Mutating a helical minibinder against an Alteromonadales methyltransferase domain protein

A tryptophan on a surface loop was the most distinctive residue of this site, which also took in a helix bearing a serine, several nonpolar side chains and an arginine. The target was a methyltransferase domain-containing protein from Alteromonadales, and the binder was a 63-residue minibinder that faced it with two helices and their connecting loop. All structures and binding outcomes described here were computed, not measured.

Target sequence: MSFCQNWDNLYRASQHMSIWPWSVVVAASLRHTQLRNADENFRVLEVGCGAGANFPFFLSYCKNVYGIDGSEFIINQLKSRFPDIADTLFTGDFTQPWPFENDFDLIVDRGASVHNPTASIEKYLKQAFERLKPGGILLVTDWFSTTHSDYDKAPVSIDKYTKTGYTSGSFAEVGNVNFFDEPLIRNLVSAFEIISLTHGCDEDIASGHKHACWNMILRKPQHEK

Starting binder sequence: PTAKQRRQLEELHAEALQNLIDNPDDDDKERDALRIYDGIRNILYGNLDIDDSVIEYYRRKLQ

Folding the sequences together gives this model.
């Protein structure tokens, strides 16, 4: 049964848009990992997994799918929707020690770590590096850029890069928002091999507002140095 | 979109996802599949009102 046939069936049975995977997760996973040819030991973790939009995609290829999210409500819903992996779905803060000890071929961070102070992001990345298998991939998307117009508009700075307290706009009520420049990124990910690092910027010409973010594909070296 | 348009877009969305899956190493085909997939996703998630010509546009792009 093809992956698209399974997706179409789930979509027809559900009105939740959360079952459609993010395009960047699909593309990076298939290009840079062995997910398409996963054996019984291939293991995927999504940190900040939310409603599990990527889970049907992962599960079409492998059974060892892990998720961690701070919302007990969301995790309980995920366990109900995906009972075969309920034992690998955890409520918790992924910037703290993880409640599982397995190592991973792929770790997905889609717009998740960005909502933490810089020091917490550093702790998370050290743990992610340790918990990747050699040659394993960390996918990080939607890290906001210091060229983003909202970087200079925050009412409160937690640190040079971490802003909070927005009362309107895209960042209202989202808590911490970290904005990165390239030097910070290279320092934070210095233990990884950078497979891809891209910076996108969209400017609304009428207002001058810039939405800017980084996306990256990182690999744990095959051999420790 | 209407209920009918939503069902049509959902079928096209699944086709675009399959194109993305089938072409991970062809940069031009990957870019095209990403653009179609993300375009349909934005309509569905944004619950945007559309004309039926938008559906025909995506149908032709996927042929």
């Amino acid at each position: 049964m093809s992956f698209c046939q399974n997706w179409d069936n789930l979509y027809r049975a559900s009105q939740h848009m959360s079952i459609w995977p993010w395009s960047v997760v699909v593309a990076a996973s298939l290009r840079h990992t062995q997910l398409r040819n996963a054996d019984e030991n291939f293991r995927v973790l999504e940190v900040g997994c939310g409603a599990g939009a990527n889970f049907p995609f992962f599960l079409s290829y492998c059974k060892n799918v892990y998720g961690i999210d701070g919302s007990e409500f969301i995790i309980n819903q995920l366990k109900s929707r995906f009972p075969d992996i309920a034992d690998t779905l955890f409520t918790g803060d992924f910037t703290q020690p993880w409640p599982f000890e397995n190592d991973f071929d792929l770790i997905v961070d889609r717009g998740a770590s960005v909502h933490n102070p810089t020091a917490s992001i550093e702790k998370y990345l050290k743990q992610a590096f340790e918990r990747l298998k050699p040659g394993g991939i960390l996918l990080v998307t939607d890290w906001f850029s210091t060229t983003h117009s909202d970087y200079d508009k925050a009412p409160v700075s937690i640190d040079k890069y971490t802003k909070t307290g927005y009362t309107s706009g895209s960042f209202a009520e989202v808590g911490n928002v970290n904005f990165f420049d390239e030097p910070l990124i290279r320092n934070l990910v210095s233990a990884f091999e950078i497979i891809s690092l891209t910076h996108g910027c969209d400017e609304d010409i009428a207002s001058g507002h810039k939405h800017a973010c980084w996306n990256m594909i990182l690999r744990k070296p095959q051999h420790e140095k | 979109p209407t209920a009918k348009q939503r069902r049509q877009l959902e079928e096209l969305h699944a086709e675009a996802l399959q194109n993305l899956i089938d072409n991970p190493d062809d940069d031009d085909k990957e870019r095209d599949a990403l653009r179609i997939y993300d375009g349909i996703r934005n309509i569905l998630y944004g619950n945007l009102d559309i004309d039926d010509s938008v559906i025909e546009y995506y149908r032709r792009k996927l042929q």

Each mutant was made from the best design so far, the incumbent, and compared with it. Mutations always refer to the binder.

The first mutant combined Ala14→Asp and Asp27→Glu, and left the incumbent as the better predicted binder. In helix 1, Ala14 had rested on the target's Trp20, while Asp27 in helix 2 had formed a salt bridge with target Arg31. The mutant could not be placed reliably. A charge beside the tryptophan ring may have been unfavorable, but neither mutation was tried alone.

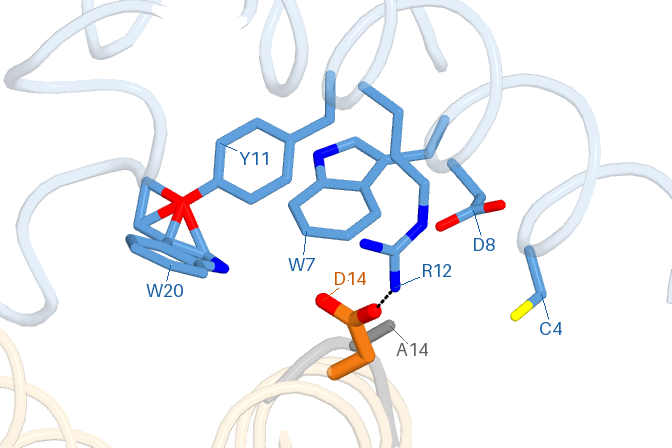
Ala14→Asp near target Trp7, Tyr11 and Trp20, with the old side chain gray, the new one orange and target residues blue. These views use one predicted model apiece and draw its polar contacts as dashes; a bond that most other predictions lack is treated as absent in the text.

The predicted consequence of Leu44→Arg was preserved binding, so the incumbent stayed. This helix 2 leucine had only grazed target Tyr11 and Met17, and arginine still grazed Met17. Some contacts changed elsewhere, but so marginal a position apparently accepted either side chain.

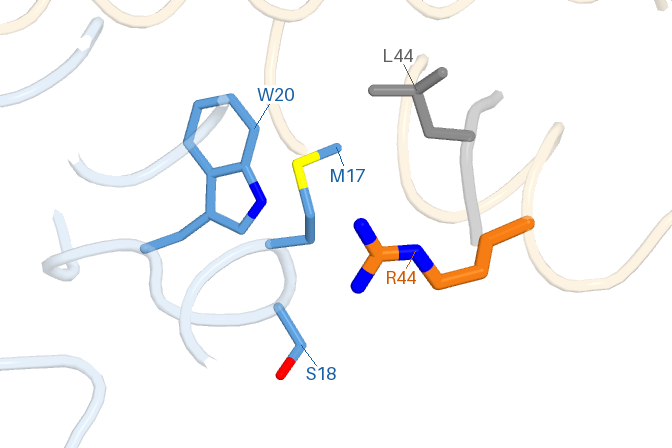
Leu44→Arg near target Met17, Ser18 and Trp20, with the old binder laid onto the new pose.

Versus the incumbent, Glu11→Lys with Leu17→Arg was predicted to bind far worse. In helix 1, Glu11 had paired with target Arg12, and Leu17 had nestled among target Phe3, Trp7, Trp20, Pro21 and Val26. No dependable pose emerged. Burying a charge in that nonpolar patch, or facing arginine with lysine, could each have contributed.

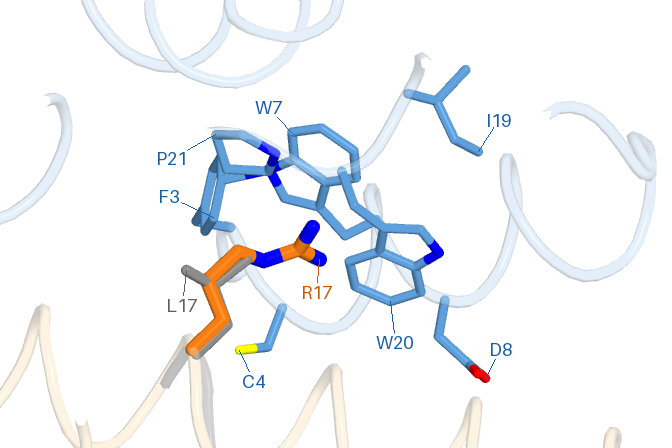
Leu17→Arg, laid onto the earlier pose, among target Phe3, Trp7, Trp20 and Pro21.

When Glu10→Gly and Tyr45→Arg were modelled together, they came out far behind the incumbent. Binder Glu10 had hydrogen-bonded to target Tyr11, and binder Tyr45 had leaned on target Met17. The mutant's placement was uncertain. Glycine removes a side chain and tends to loosen a helix, although the lost aromatic ring may also have mattered.

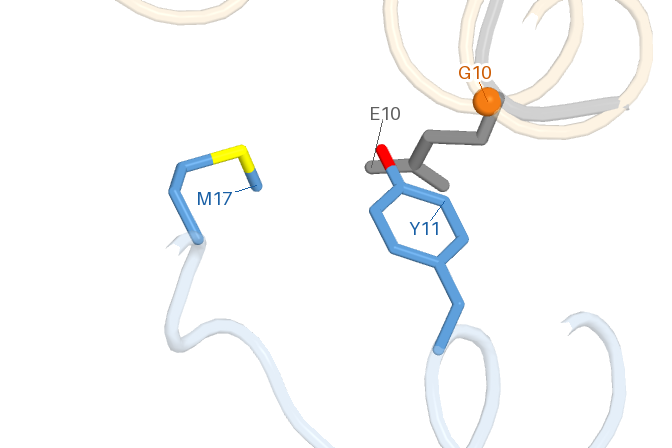
Glu10→Gly, laid onto the earlier pose, beside target Tyr11 and Met17.

With Glu11→His introduced, predicted affinity held about steady, and the mutation was not kept. The salt bridge to target Arg12 disappeared, and histidine found no lasting partner. That bridge was probably worth little, as is common where water competes for both charges.

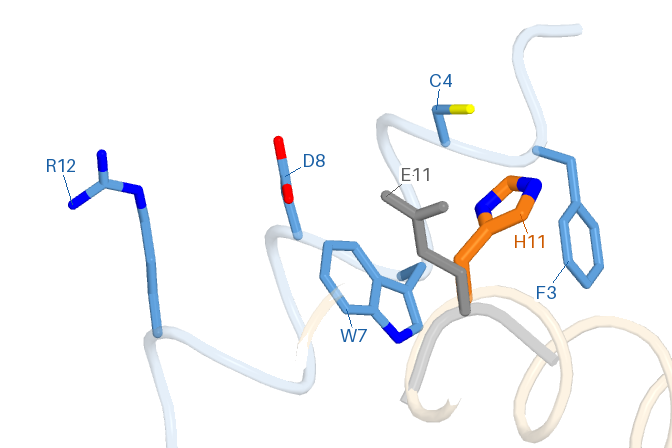
Glu11→His near target Trp7, Asp8 and Arg12.

The Leu17→Ile change seemed to hurt predicted binding. Leucine had fitted the nonpolar patch around target Pro21 and Val26, whereas the isoleucine mutant gave no trustworthy pose. The two are equal in size, but isoleucine branches closer to the backbone and favors helices less, which suggested that hydrophobicity alone was not enough here.

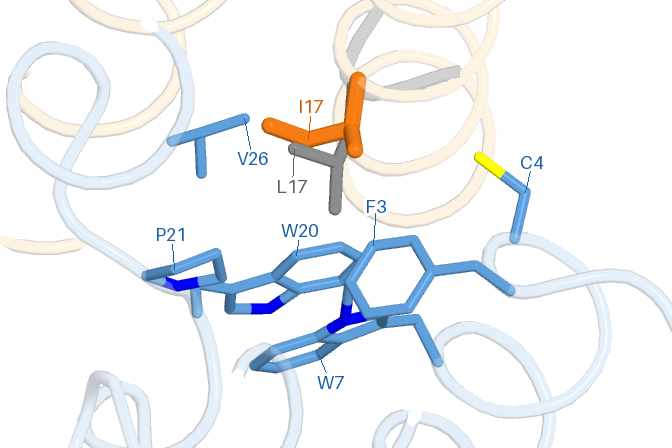
Leu17→Ile, laid onto the earlier pose, among target Phe3, Trp7, Trp20, Pro21 and Val26.

Once Pro24→Val and Asp25→Gly went in, the incumbent was far outperformed in the prediction, and both loop mutations were carried forward. Proline had touched target Leu30 and made a backbone hydrogen bond to target Arg31; valine instead lay against target Ala27, Leu30 and Arg31. Position 25 only brushed that arginine before and after. The pose also shifted: binder Tyr37 and Arg41 gained contacts around target Trp20 and Pro21, binder Leu17 left target Phe3 and Trp20, and binder Glu10 lost its hydrogen bond to target Tyr11. A more pliable loop may have let the helices reseat, but neither mutation could be credited alone.

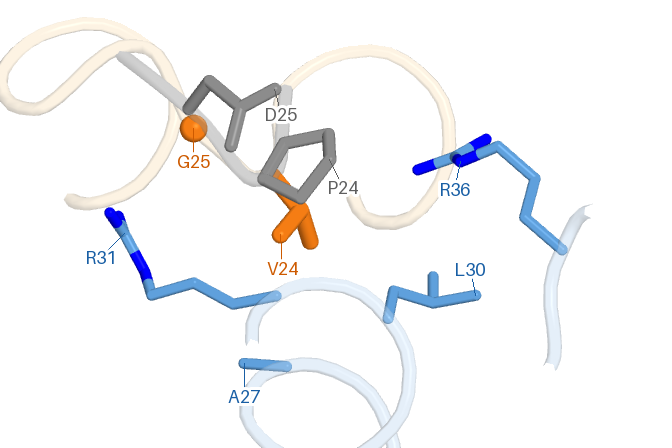
Pro24→Val and Asp25→Gly beside target Ala27, Leu30, Arg31 and Arg36.

The computed consequence of Asp38→Lys with Arg41→Thr was greatly weakened binding. In helix 2, Asp38 had hydrogen-bonded to target Ser23, while Arg41 had bonded to the backbone of target Trp20 and Pro21 and lain against Trp20 and Trp22. Neither replacement held a contact, so this mutant could not show which loss mattered more.

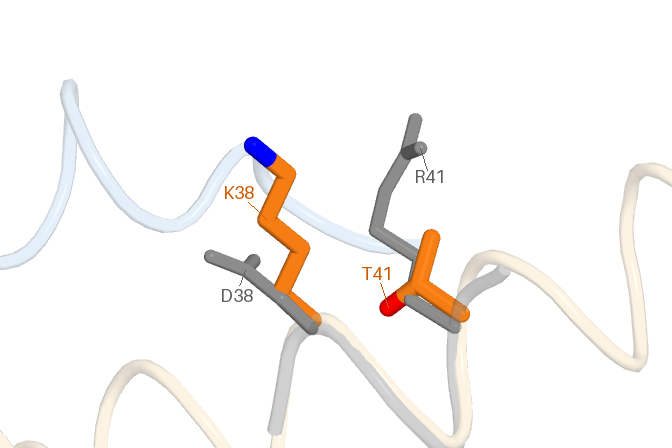
Asp38→Lys and Arg41→Thr, with the old binder laid onto the new pose and no target residue near enough to draw.

Against the incumbent, Val24→Phe with Gly25→Glu bound far worse in the model. Phenylalanine touched target Leu30, Arg31 and Arg36 and regained the backbone bond to Arg31, but gave up Ala27. Glutamate found no steady partner, and binder Leu20 came off target Ser23. The ring may have been too bulky for close seating, or the loop may have needed glycine's freedom.

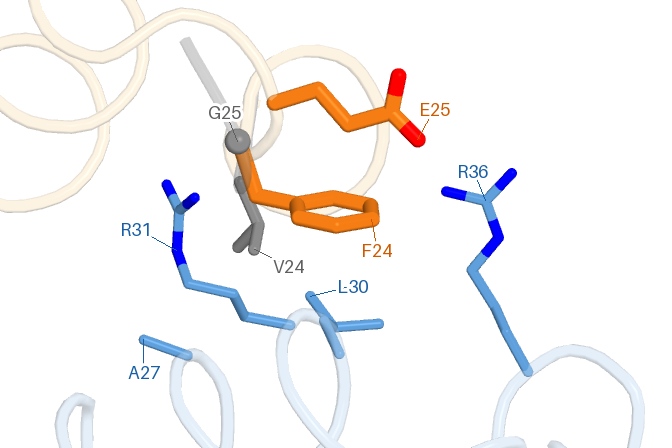
Val24→Phe and Gly25→Glu beside target Ala27, Leu30, Arg31 and Arg36.

Tested alone, Asp38→Ser came out far behind the incumbent in predicted binding. Aspartate's hydrogen bond to target Ser23 gave way to a glancing touch. Serine is shorter and uncharged, and probably could not replace the carboxylate as an acceptor for that hydroxyl.

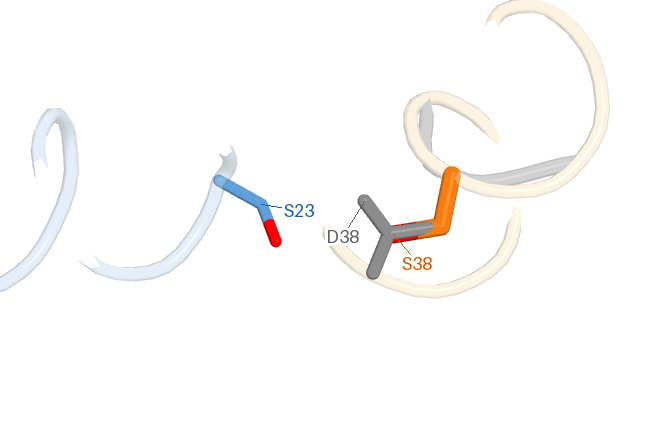
Asp38→Ser opposite target Ser23, with the old binder laid onto the new pose.

With Tyr45→Glu introduced, predicted affinity rose, and this mutant became the incumbent. Near the end of helix 2, the tyrosine had by now been resting on target Ser18 and Trp20. Glutamate kept both contacts and added a hydrogen bond to Ser18, a plausible source of the gain.

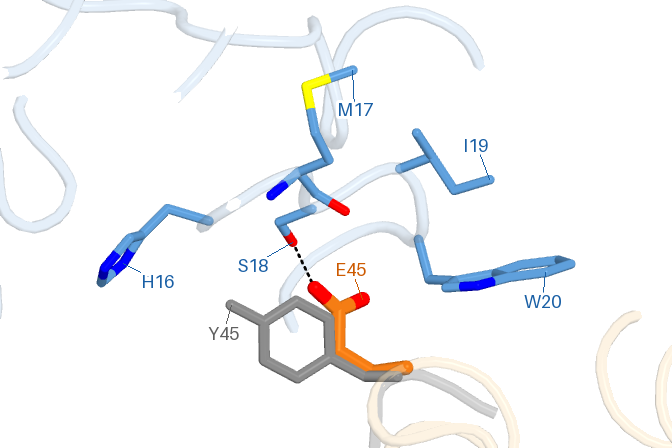
Tyr45→Glu beside target Met17, Ser18 and Trp20.

The Ile21→Phe change appeared to hurt modelled binding badly. At the end of helix 1, isoleucine had sat against target Leu30. Phenylalanine kept the backbone hydrogen bond to target Arg36 but reached target Val26, Phe57 and Tyr61 instead. Meanwhile binder Leu17, Arg41 and Glu45 lost packing against target Val26, Pro21 and Ser18, respectively. The larger ring seemingly won its new contacts at the expense of the wider fit.

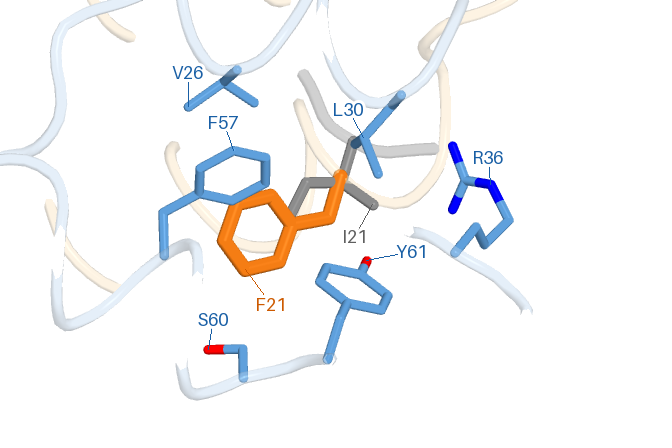
Ile21→Phe among target Val26, Leu30, Arg36, Phe57 and Tyr61.

When Leu34→Ala and Gly46→His went ahead, the incumbent was surpassed as a predicted binder, and both helix 2 mutations were kept. Leucine had pressed on target Ser23, which alanine scarcely reached, and position 46 had no stable target contact in either form. The contacts did not explain the gain. Less crowding or a steadier helix was possible, but the mutations were not separated.

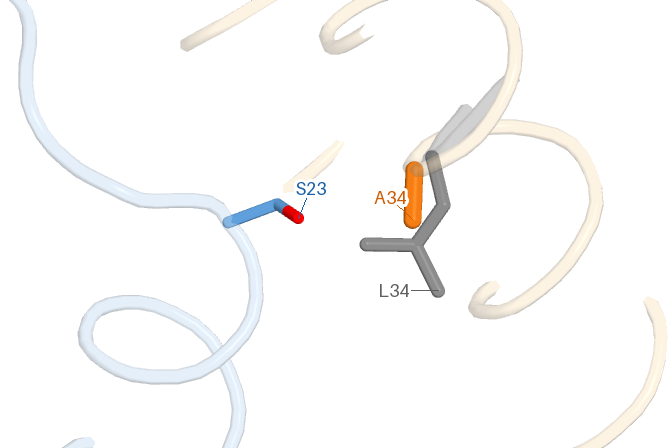
Leu34→Ala opposite target Ser23.

The expected consequence of Arg41→Val was roughly unchanged binding, and arginine stayed. It had hydrogen-bonded to target Ser18 and the backbone of Trp20 and Pro21, and packed along Trp20, Pro21 and Trp22. Valine touched only target Trp20, against which binder Glu45 also gained packing. Arginine's many contacts may have barely repaid the cost of ordering and desolvating a long, charged side chain.

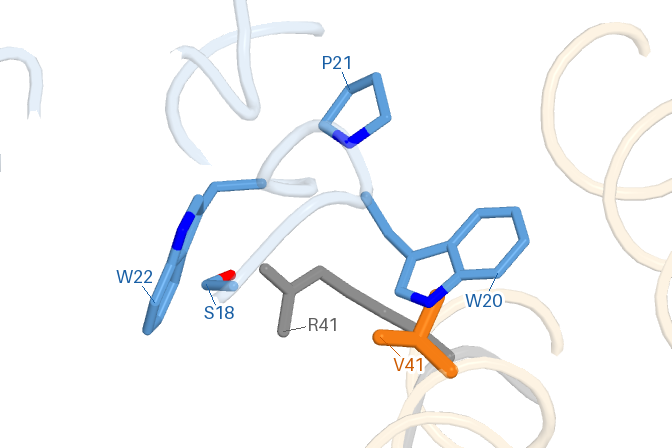
Arg41→Val beside target Ser18, Trp20, Pro21 and Trp22.

Compared with the incumbent, Asp27→Gly with Asp38→Thr was predicted to bind worse. Glycine gave up the salt bridge to target Arg31, while threonine retained a hydrogen bond to target Ser23. The missing bridge, a looser helix or a weaker bond from a neutral hydroxyl could each have been responsible.

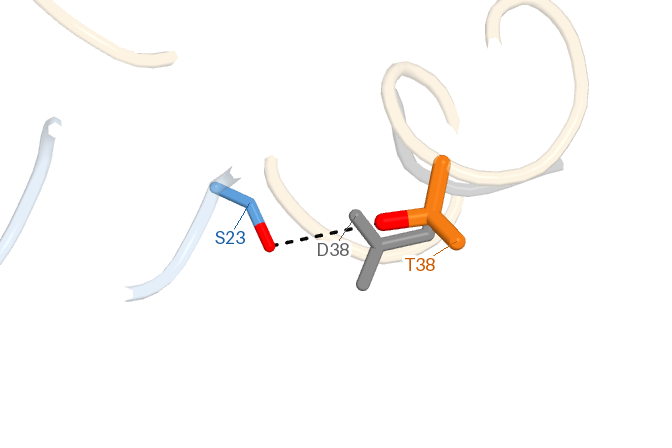
Asp38→Thr opposite target Ser23.

The best design overall carried Pro24→Val, Asp25→Gly, Leu34→Ala, Tyr45→Glu and Gly46→His. It ranked far above the start in predicted binding, and its interface was modelled with confidence.

Final binder sequence: PTAKQRRQLEELHAEALQNLIDNVGDDDKERDAARIYDGIRNILEHNLDIDDSVIEYYRRKLQ

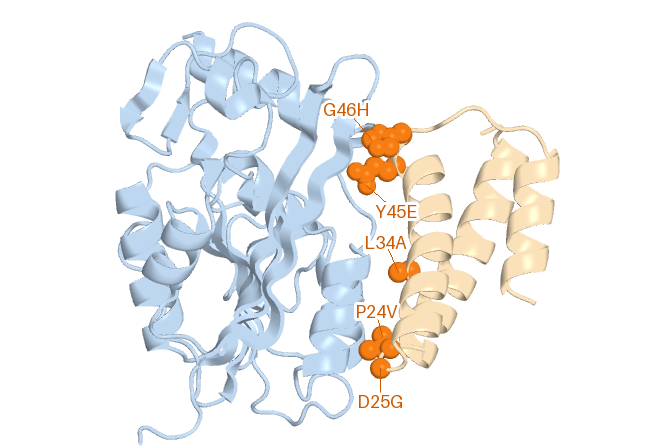
The final complex, with the target pale blue, the binder pale orange and side chains that differ from the start as orange spheres.

Along the target helix bearing Val26, Ala27 and Leu30, the predictions favored medium-sized aliphatic side chains: binder Leu17, Ile21 and Val24, the last paired with Gly25. They also favored carboxylates facing the target's serines, with binder Asp38 at Ser23 and binder Glu45 at Ser18. Binder Asp27 and Glu30 paired with target Arg31, and binder Glu10, His13, Arg41 and Leu44 surrounded target Trp20. Binder Leu20 and Tyr37 flanked target Ser23 but were never varied.

Elsewhere on the binder, Ala34 and His46 were favored as a pair, while histidine at 11, valine at 41 and arginine at 44 were tolerated. The clearest things to avoid were isoleucine at 17, phenylalanine at 21 and serine at 38. On the weaker evidence of paired mutations, the predictions also disfavored charge at 14 or 17, an aromatic ring at 24, a positive side chain at 38 or 45, and glycine at helical positions 10 and 27.